Side-chain swaps in a nanobody against a Pseudoalteromonas DUF3775 protein

A phenylalanine on one of the target's helices is this site's landmark, with leucines to one side and acidic residues to the other. The target is a DUF3775 domain-containing protein from Pseudoalteromonas, and the binder is a nanobody. Nobody has measured binding here: every structure and outcome comes from computer prediction.

Target sequence: MNKQQALAEFVTFGPHKAQALNILLSDNSAVSLAISKAMLSVVLAKYLSGEIDEDELENWAGFVELRDEVDCTLIEDYLYALNNPELMGGINLDSIGNMLKLIKG

Starting nanobody: QVQLVESGGGLVQTGDSLRLSCAASGRTSSIFLMGWFRQAPGKERELVAAIRASSGRTYYADFAKGRFTISRDNAKNMLYLRMSSLKPEDTAVYYCAAISSLGGGSSLRDIAYWGQGTQVTVSS

In silico complex, binder last:
Amino acid sequence: MNKQQALAEFVTFGPHKAQALNILLSDNSAVSLAISKAMLSVVLAKYLSGEIDEDELENWAGFVELRDEVDCTLIEDYLYALNNPELMGGINLDSIGNMLKLIKG
Amino acid sequence: QVQLVESGGGLVQTGDSLRLSCAASGRTSSIFLMGWFRQAPGKERELVAAIRASSGRTYYADFAKGRFTISRDNAKNMLYLRMSSLKPEDTAVYYCAAISSLGGGSSLRDIAYWGQGTQVTVSS
């Protein structure tokens, strides 16, 4: 797995997290990743299924917003809401379920 | 900043068990992932195990599965690695690492805080 693939694996909470993490923290080469609506949908679905919790989703939103290597232009409105969850009445099954419908809709 | 201090390394024999500890201090509230890495002489640093701060979900390198257990005490800001059935191949410096959502800088290489390491030597 190359570094771009590792970054994508890490930010989608993918099944190869250990390998991805090792690459990201050991390889100093440049990388760039644009977060697509499809990738965001994967993350939101993992919250809805219980694979990740509210704190993990909040930390994810902060992480991807602050990384120069991560381009969030395609998802900026959704990311804004995730980083300001009071605007949705908090991060919960209802608010995230609604967000996922909007992305897919 | 986050400061990480490892302890518990030493000289042990093949088949022995050893528990490593890592004390975290400073701005620990934004840590969302912690882990253990190791580096043997002449080799690159490699992941041993990681744990998510909130859920406690764990990840292990293949060589660690079934032999090593990562755990965390959130109240004490402590990270542990229990290593059993140790082999000479496990001889390395073991590093504690933490990933923060707020990181020290915007680059991926700067998102992790590292301890100074603790030496584990496994003799035959």

That landmark is target Phe63. Numbering runs sequentially along each chain, not by an antibody scheme. All swaps are in the binder, and each variant is built on and compared with the running best, initially the starting nanobody.

1. The model says p.Ser54Ile weakens the interface. In CDR2, binder Ser54 hydrogen-bonds to target Asp53 and Asp55, and the variant has no reliable placement. Isoleucine probably suits this acidic spot poorly because it brings bulk and no hydroxyl.

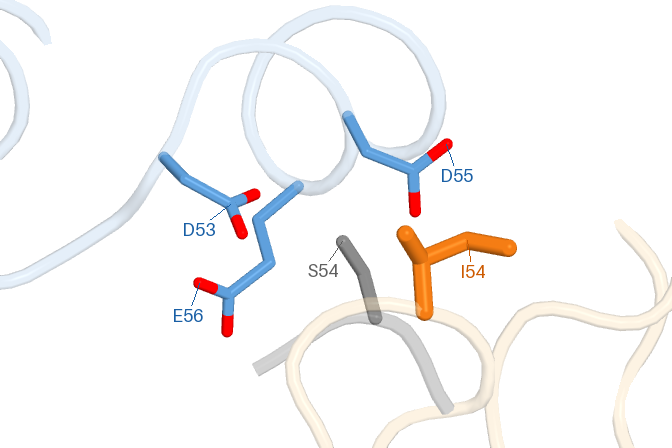
The p.Ser54Ile swap near target Asp53, Asp55 and Glu56, with the old side chain gray, the new one orange and target residues blue. In every panel, a dashed line is a polar contact in that particular model; some don't hold up in repeat predictions, and the text doesn't count them.

2. Predicted binding change for p.Leu102Asp, p.Ser106Asn, p.Arg109Tyr and p.Ala112Tyr, all in CDR3: a large decrease. Originally, Leu102 grazes target Leu66 and Arg67, Ser106 hydrogen-bonds to Asp68, Arg109 rests on Asn28 and Ala112 on Leu25. The variant docks unconvincingly, and no one swap can be blamed.

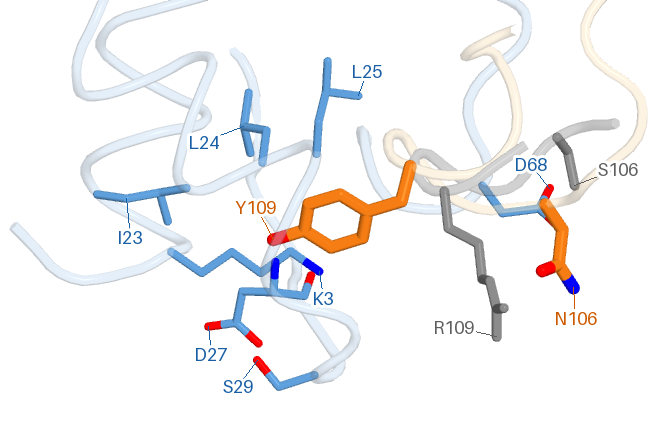
Swaps p.Ser106Asn and p.Arg109Tyr, overlaid on the earlier pose, near target Leu25, Asp27 and Asp68.

3. The p.Arg52Lys swap is expected to weaken binding sharply. CDR2's Arg52 lies against target Phe13 and forms a salt bridge with Glu56, despite the like charge of Lys17 nearby. Lysine keeps the charge but yields no dependable pose, suggesting that arginine's reach and flat, multi-donor tip matter.

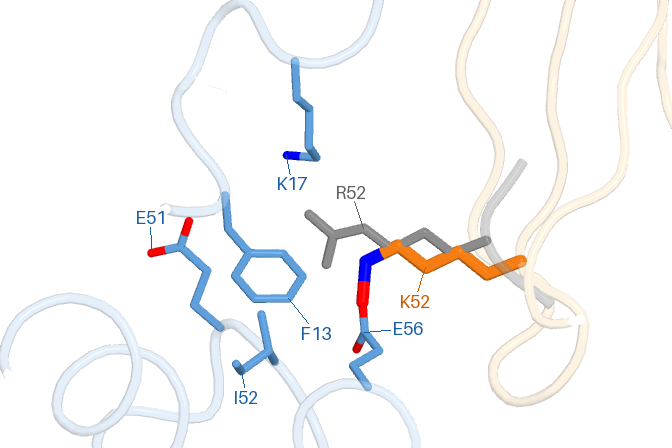
The p.Arg52Lys swap near target Phe13, Lys17 and Glu56.

4. The model says p.Ser107Thr strengthens the interface. This CDR3 position trades a hydrogen bond to target Glu69 for packing against it. Binder Leu108 shifts from target Arg67 and Glu69 toward Phe10, and Gly103 gains a backbone bond to Arg67. Threonine's branch may settle the loop. This becomes the running best.

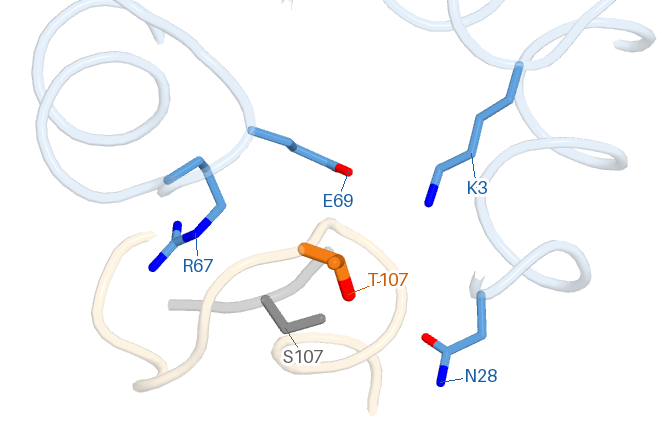
The p.Ser107Thr swap near target Arg67 and Glu69.

5. Predicted binding change for p.Arg52Tyr, p.Ser101Leu and p.Ile111Leu: a steep drop. In CDR3, Leu101 packs on target Asn59 and Phe63, where serine made only glancing contacts, and Leu111 keeps isoleucine's hold on Phe63 and Arg67. Tyr52, however, loses the salt bridge to target Glu56 and a bond to Glu51's backbone, making it the likeliest cause.

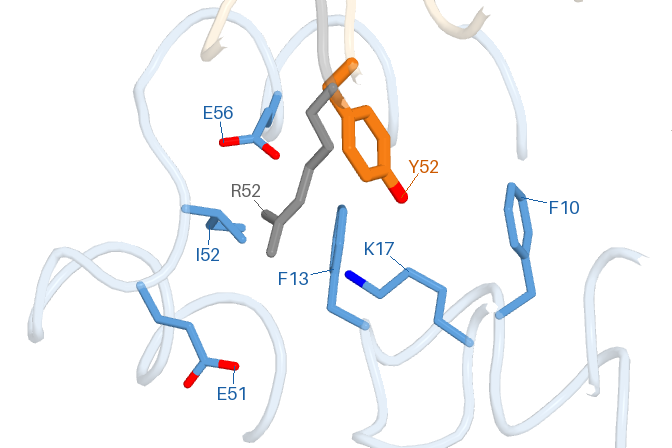
The p.Arg52Tyr swap near target Phe13, Glu51 and Glu56.

6. Together, p.Ala50Gly, p.Ala53Val, p.Tyr59Phe and p.Arg109His are expected to improve binding. In CDR2, Gly50 and Val53 make no lasting contact, while Phe59 extends tyrosine's packing on target Lys17 to Ala18 and Leu21. His109 touches target Asn28 as well as Leu25. Broader nonpolar contact may help, though the credit can't be divided. All four carry forward.

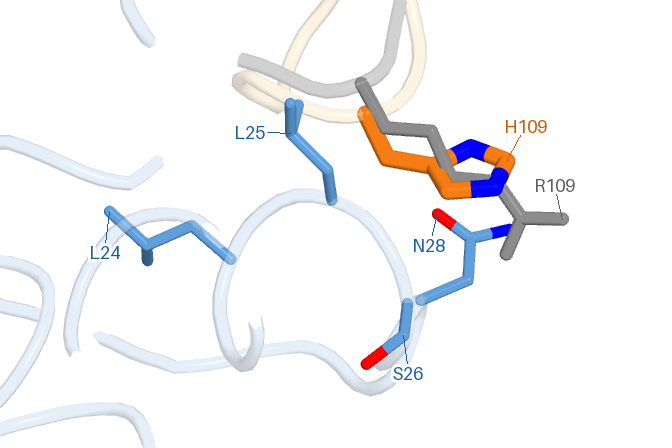
The p.Arg109His swap near target Leu25 and Asn28.

7. The model says p.Val53Ala, p.Phe59Tyr, p.Ser101Gly and p.His109Arg greatly weaken the interface, leaving no credible pose. Three are reversions, giving up Phe59's fit against target Lys17, Ala18 and Leu21 and His109's against Leu25 and Asn28. Gly101 replaces a serine that only brushes the target and might loosen CDR3, but the contacts don't settle the cause.

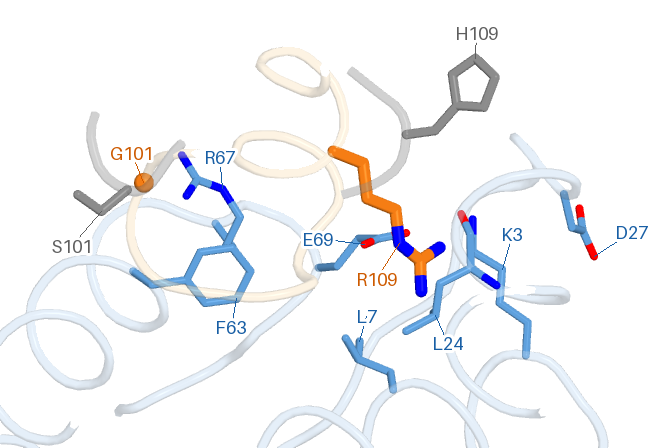
Swaps p.His109Arg and p.Ser101Gly, overlaid on the earlier pose, near target Leu24, Phe63 and Arg67.

8. Predicted binding change for p.Leu33Thr, p.Phe59Met and p.Ile111Gln: a large decrease, with uncertain docking. CDR1's Leu33 normally covers target Phe10 and Leu21, Phe59 also meets Leu21, and Ile111 sits on Phe63 and Arg67. Two polar replacements and a lost ring plausibly erode this hydrophobic contact.

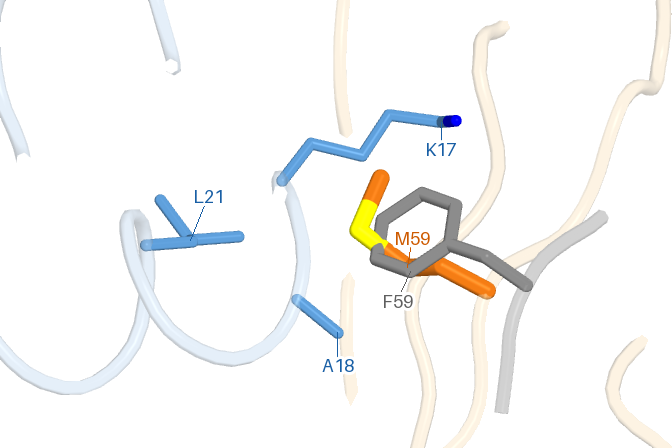
The p.Phe59Met swap near target Lys17, Ala18 and Leu21.

9. Combining p.Arg52Trp, p.Arg57Gly and p.Ile111Val is expected to weaken binding. Trp52 packs on target Phe10, Phe13 and Lys17 but forfeits the Glu56 salt bridge. Gly57 drops CDR2's bonds to the backbone of target Gly50 and Glu51, and the shorter Val111 hardly reaches Phe63 or Arg67. Aromatic packing apparently cannot cover these losses.

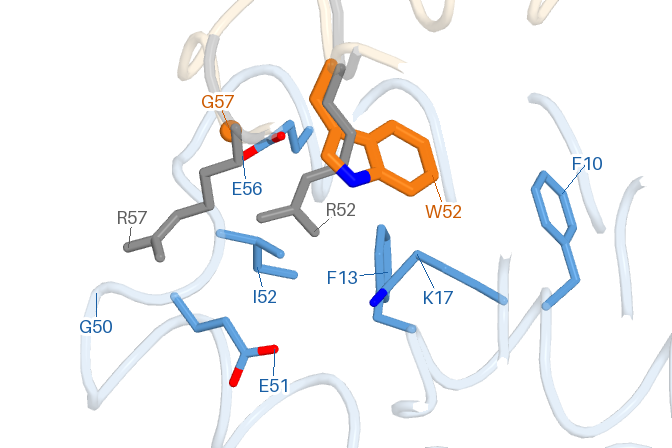
Swaps p.Arg52Trp and p.Arg57Gly near target Phe13, Gly50, Glu51 and Glu56.

10. The model says p.Ile111Leu alone leaves the interface about as strong as before. Leucine keeps target Phe63 and exchanges Arg67 for Leu25, while neighboring CDR3 contacts come and go. Either isomer seems to fill the space, and the running best keeps isoleucine.

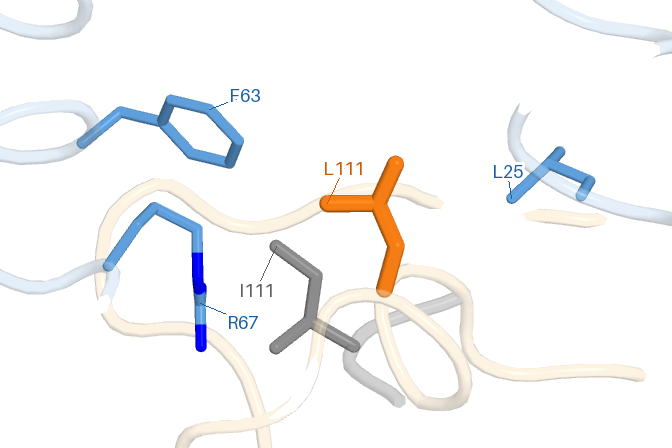
The p.Ile111Leu swap near target Leu25, Phe63 and Arg67.

11. Predicted binding change for p.Ser106Ala, p.His109Arg and p.Ile111Leu: an increase. Where serine skimmed the surface, Ala106 packs on target Asp68 and pairs with it backbone to backbone. Arg109 gives up histidine's Asn28 contact but bonds to the backbone of target Leu25, and Leu111 retains Phe63 and Arg67. Leucine alone was neutral, so the new hydrogen bonds may explain the gain. All three join the running best.

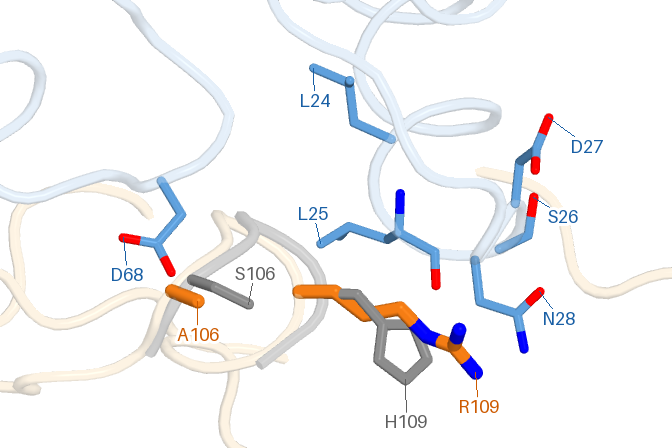
Swaps p.His109Arg and p.Ser106Ala near target Leu25, Asn28 and Asp68.

12. On its own, p.Ser101Leu is expected to improve binding. Serine's hydrogen bond to target Asn59 gives way to leucine packing on Asn59 and Phe63, and binder Leu108 gains a backbone bond to Glu69. Covering the aromatic ring seems worth more than the lost bond, which further implicates Tyr52 in variant 5. Leu101 carries forward.

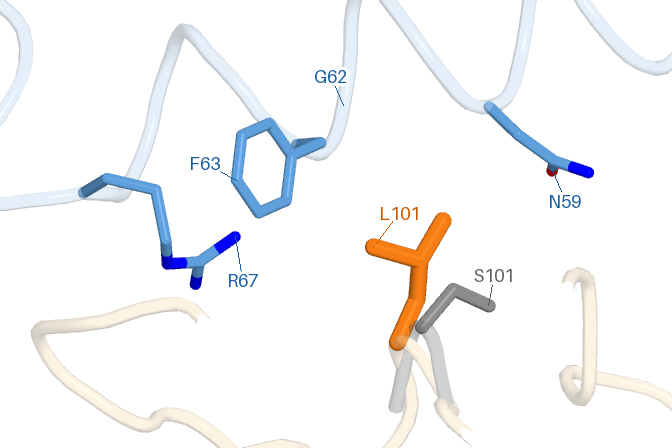
The p.Ser101Leu swap near target Asn59 and Phe63.

13. The model says p.Leu33Ser, p.Phe59Leu, p.Ala106Asn and p.Leu108Gln severely weaken the interface, and it cannot place the variant with confidence. Leu108 normally nestles among target Phe10, Leu24, Leu25 and Phe63, with Leu33 on Phe10 and Leu21. Making both polar probably costs most, though the changes facing target Lys17 and Asp68 could contribute.

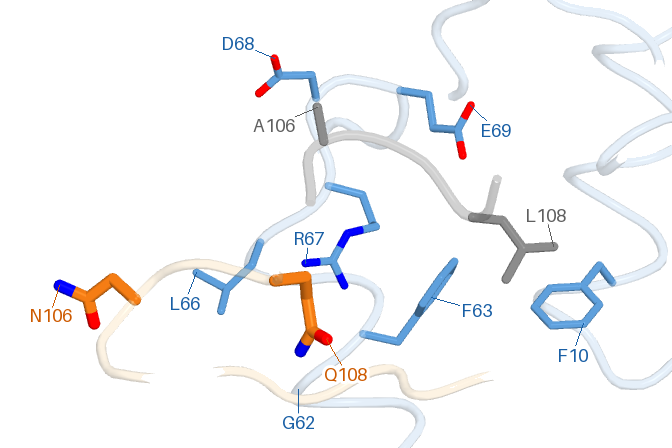
Swaps p.Leu108Gln and p.Ala106Asn, overlaid on the earlier pose, near target Phe10, Phe63 and Asp68.

14. Predicted binding change for p.Ser54Tyr, p.Ser55Tyr, p.Arg109Asp and p.Leu111Trp: a large decrease, without a trustworthy pose. The two serines hydrogen-bond to target Asp53, Asp55 and Glu56, where tyrosines may be too big. Aspartate cannot donate arginine's bond to the target's Leu25 backbone, and tryptophan may crowd Phe63.

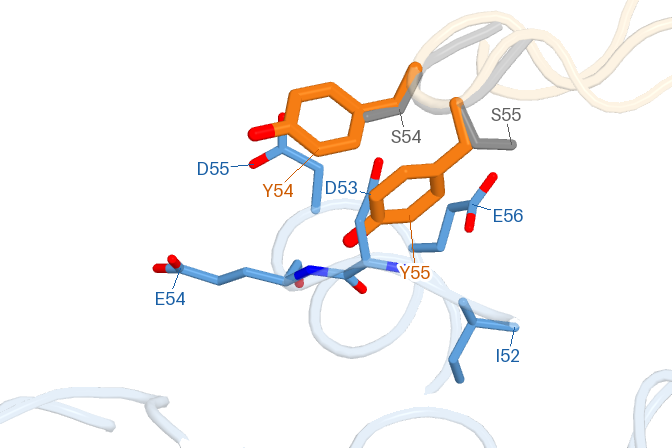
Swaps p.Ser54Tyr and p.Ser55Tyr, overlaid on the earlier pose, near target Asp53, Asp55 and Glu56.

15. Together, p.Ser54Tyr, p.Ile99Glu and p.Leu111Val are expected to weaken binding greatly, and no clear pose emerges. Bulk again replaces the serine facing target Asp53 and Asp55. CDR3's Ile99, in light contact with target Leu21, becomes charged, and valine shortens the reach toward Phe63. Any of these could hurt.

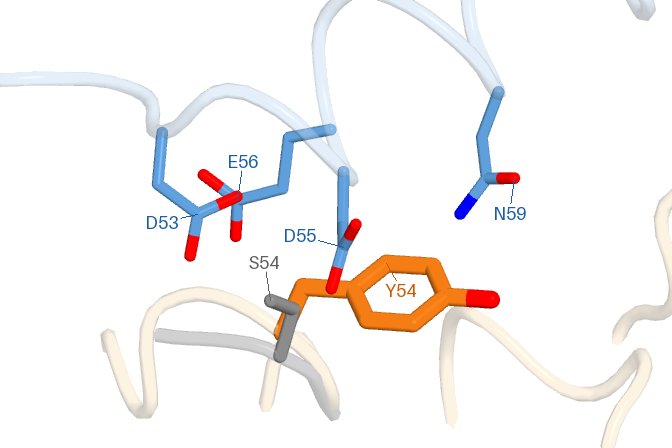
The p.Ser54Tyr swap, overlaid on the earlier pose, near target Asp53, Asp55 and Glu56.

16. The model says p.Phe32Gly, p.Ser55Ala, p.Leu108Tyr and p.Leu111Gly weaken the interface drastically, with docking unresolved. The glycines remove CDR1's packing on target Asn59 and CDR3's on Phe63 and Arg67. Alanine lacks the hydroxyl that bonds to target Glu56, and tyrosine may overfill Leu108's niche. Their separate effects are unknown.

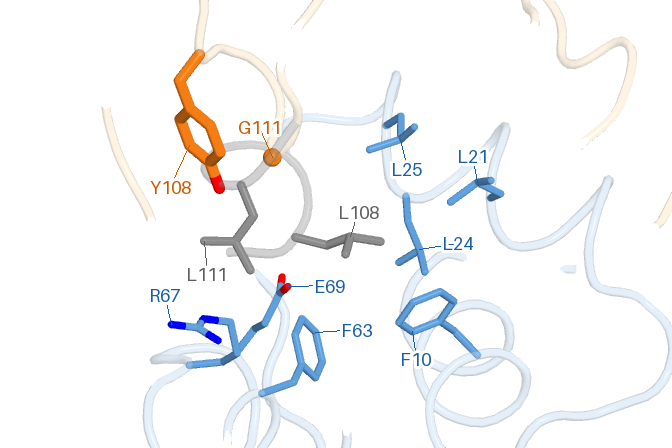
Swaps p.Leu108Tyr and p.Leu111Gly, overlaid on the earlier pose, near target Phe10, Leu25 and Phe63.

The best design overall is variant 12, confidently placed and predicted to bind far better than the start. It carries p.Ala50Gly, p.Ala53Val, p.Tyr59Phe, p.Ser101Leu, p.Ser106Ala, p.Ser107Thr and p.Ile111Leu.

Final sequence: QVQLVESGGGLVQTGDSLRLSCAASGRTSSIFLMGWFRQAPGKERELVAGIRVSSGRTFYADFAKGRFTISRDNAKNMLYLRMSSLKPEDTAVYYCAAISLLGGGATLRDLAYWGQGTQVTVSS

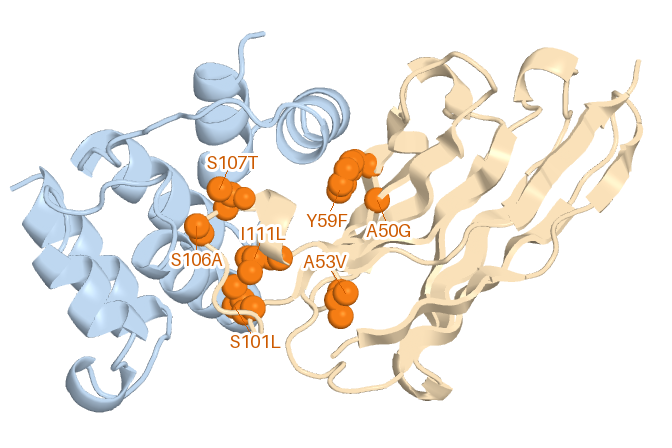
The final complex, with the target pale blue, the binder pale orange and side chains that differ from the start as orange spheres.

The predictions favor nonpolar cover over target Phe10, Leu21, Leu25 and Phe63: binder leucines at 33, 101 and 108, leucine or isoleucine at 111, and phenylalanine at 59, backed by framework Phe37, Leu47 and Trp114. On the acidic stretch from target Glu51 to Glu56, they favor binder Arg52 and Arg57 with small hydrogen-bonding serines at 54 and 55. Binder Ala106 and Thr107 suit the target's Asp68–Glu69 loop, and Arg109 reaches the backbone of target Leu25.

They argue against replacing binder Arg52, even with lysine, and against bulk at 54. Polar or shortened side chains on the hydrophobic face also look unfavorable, though that evidence comes only from combined swaps.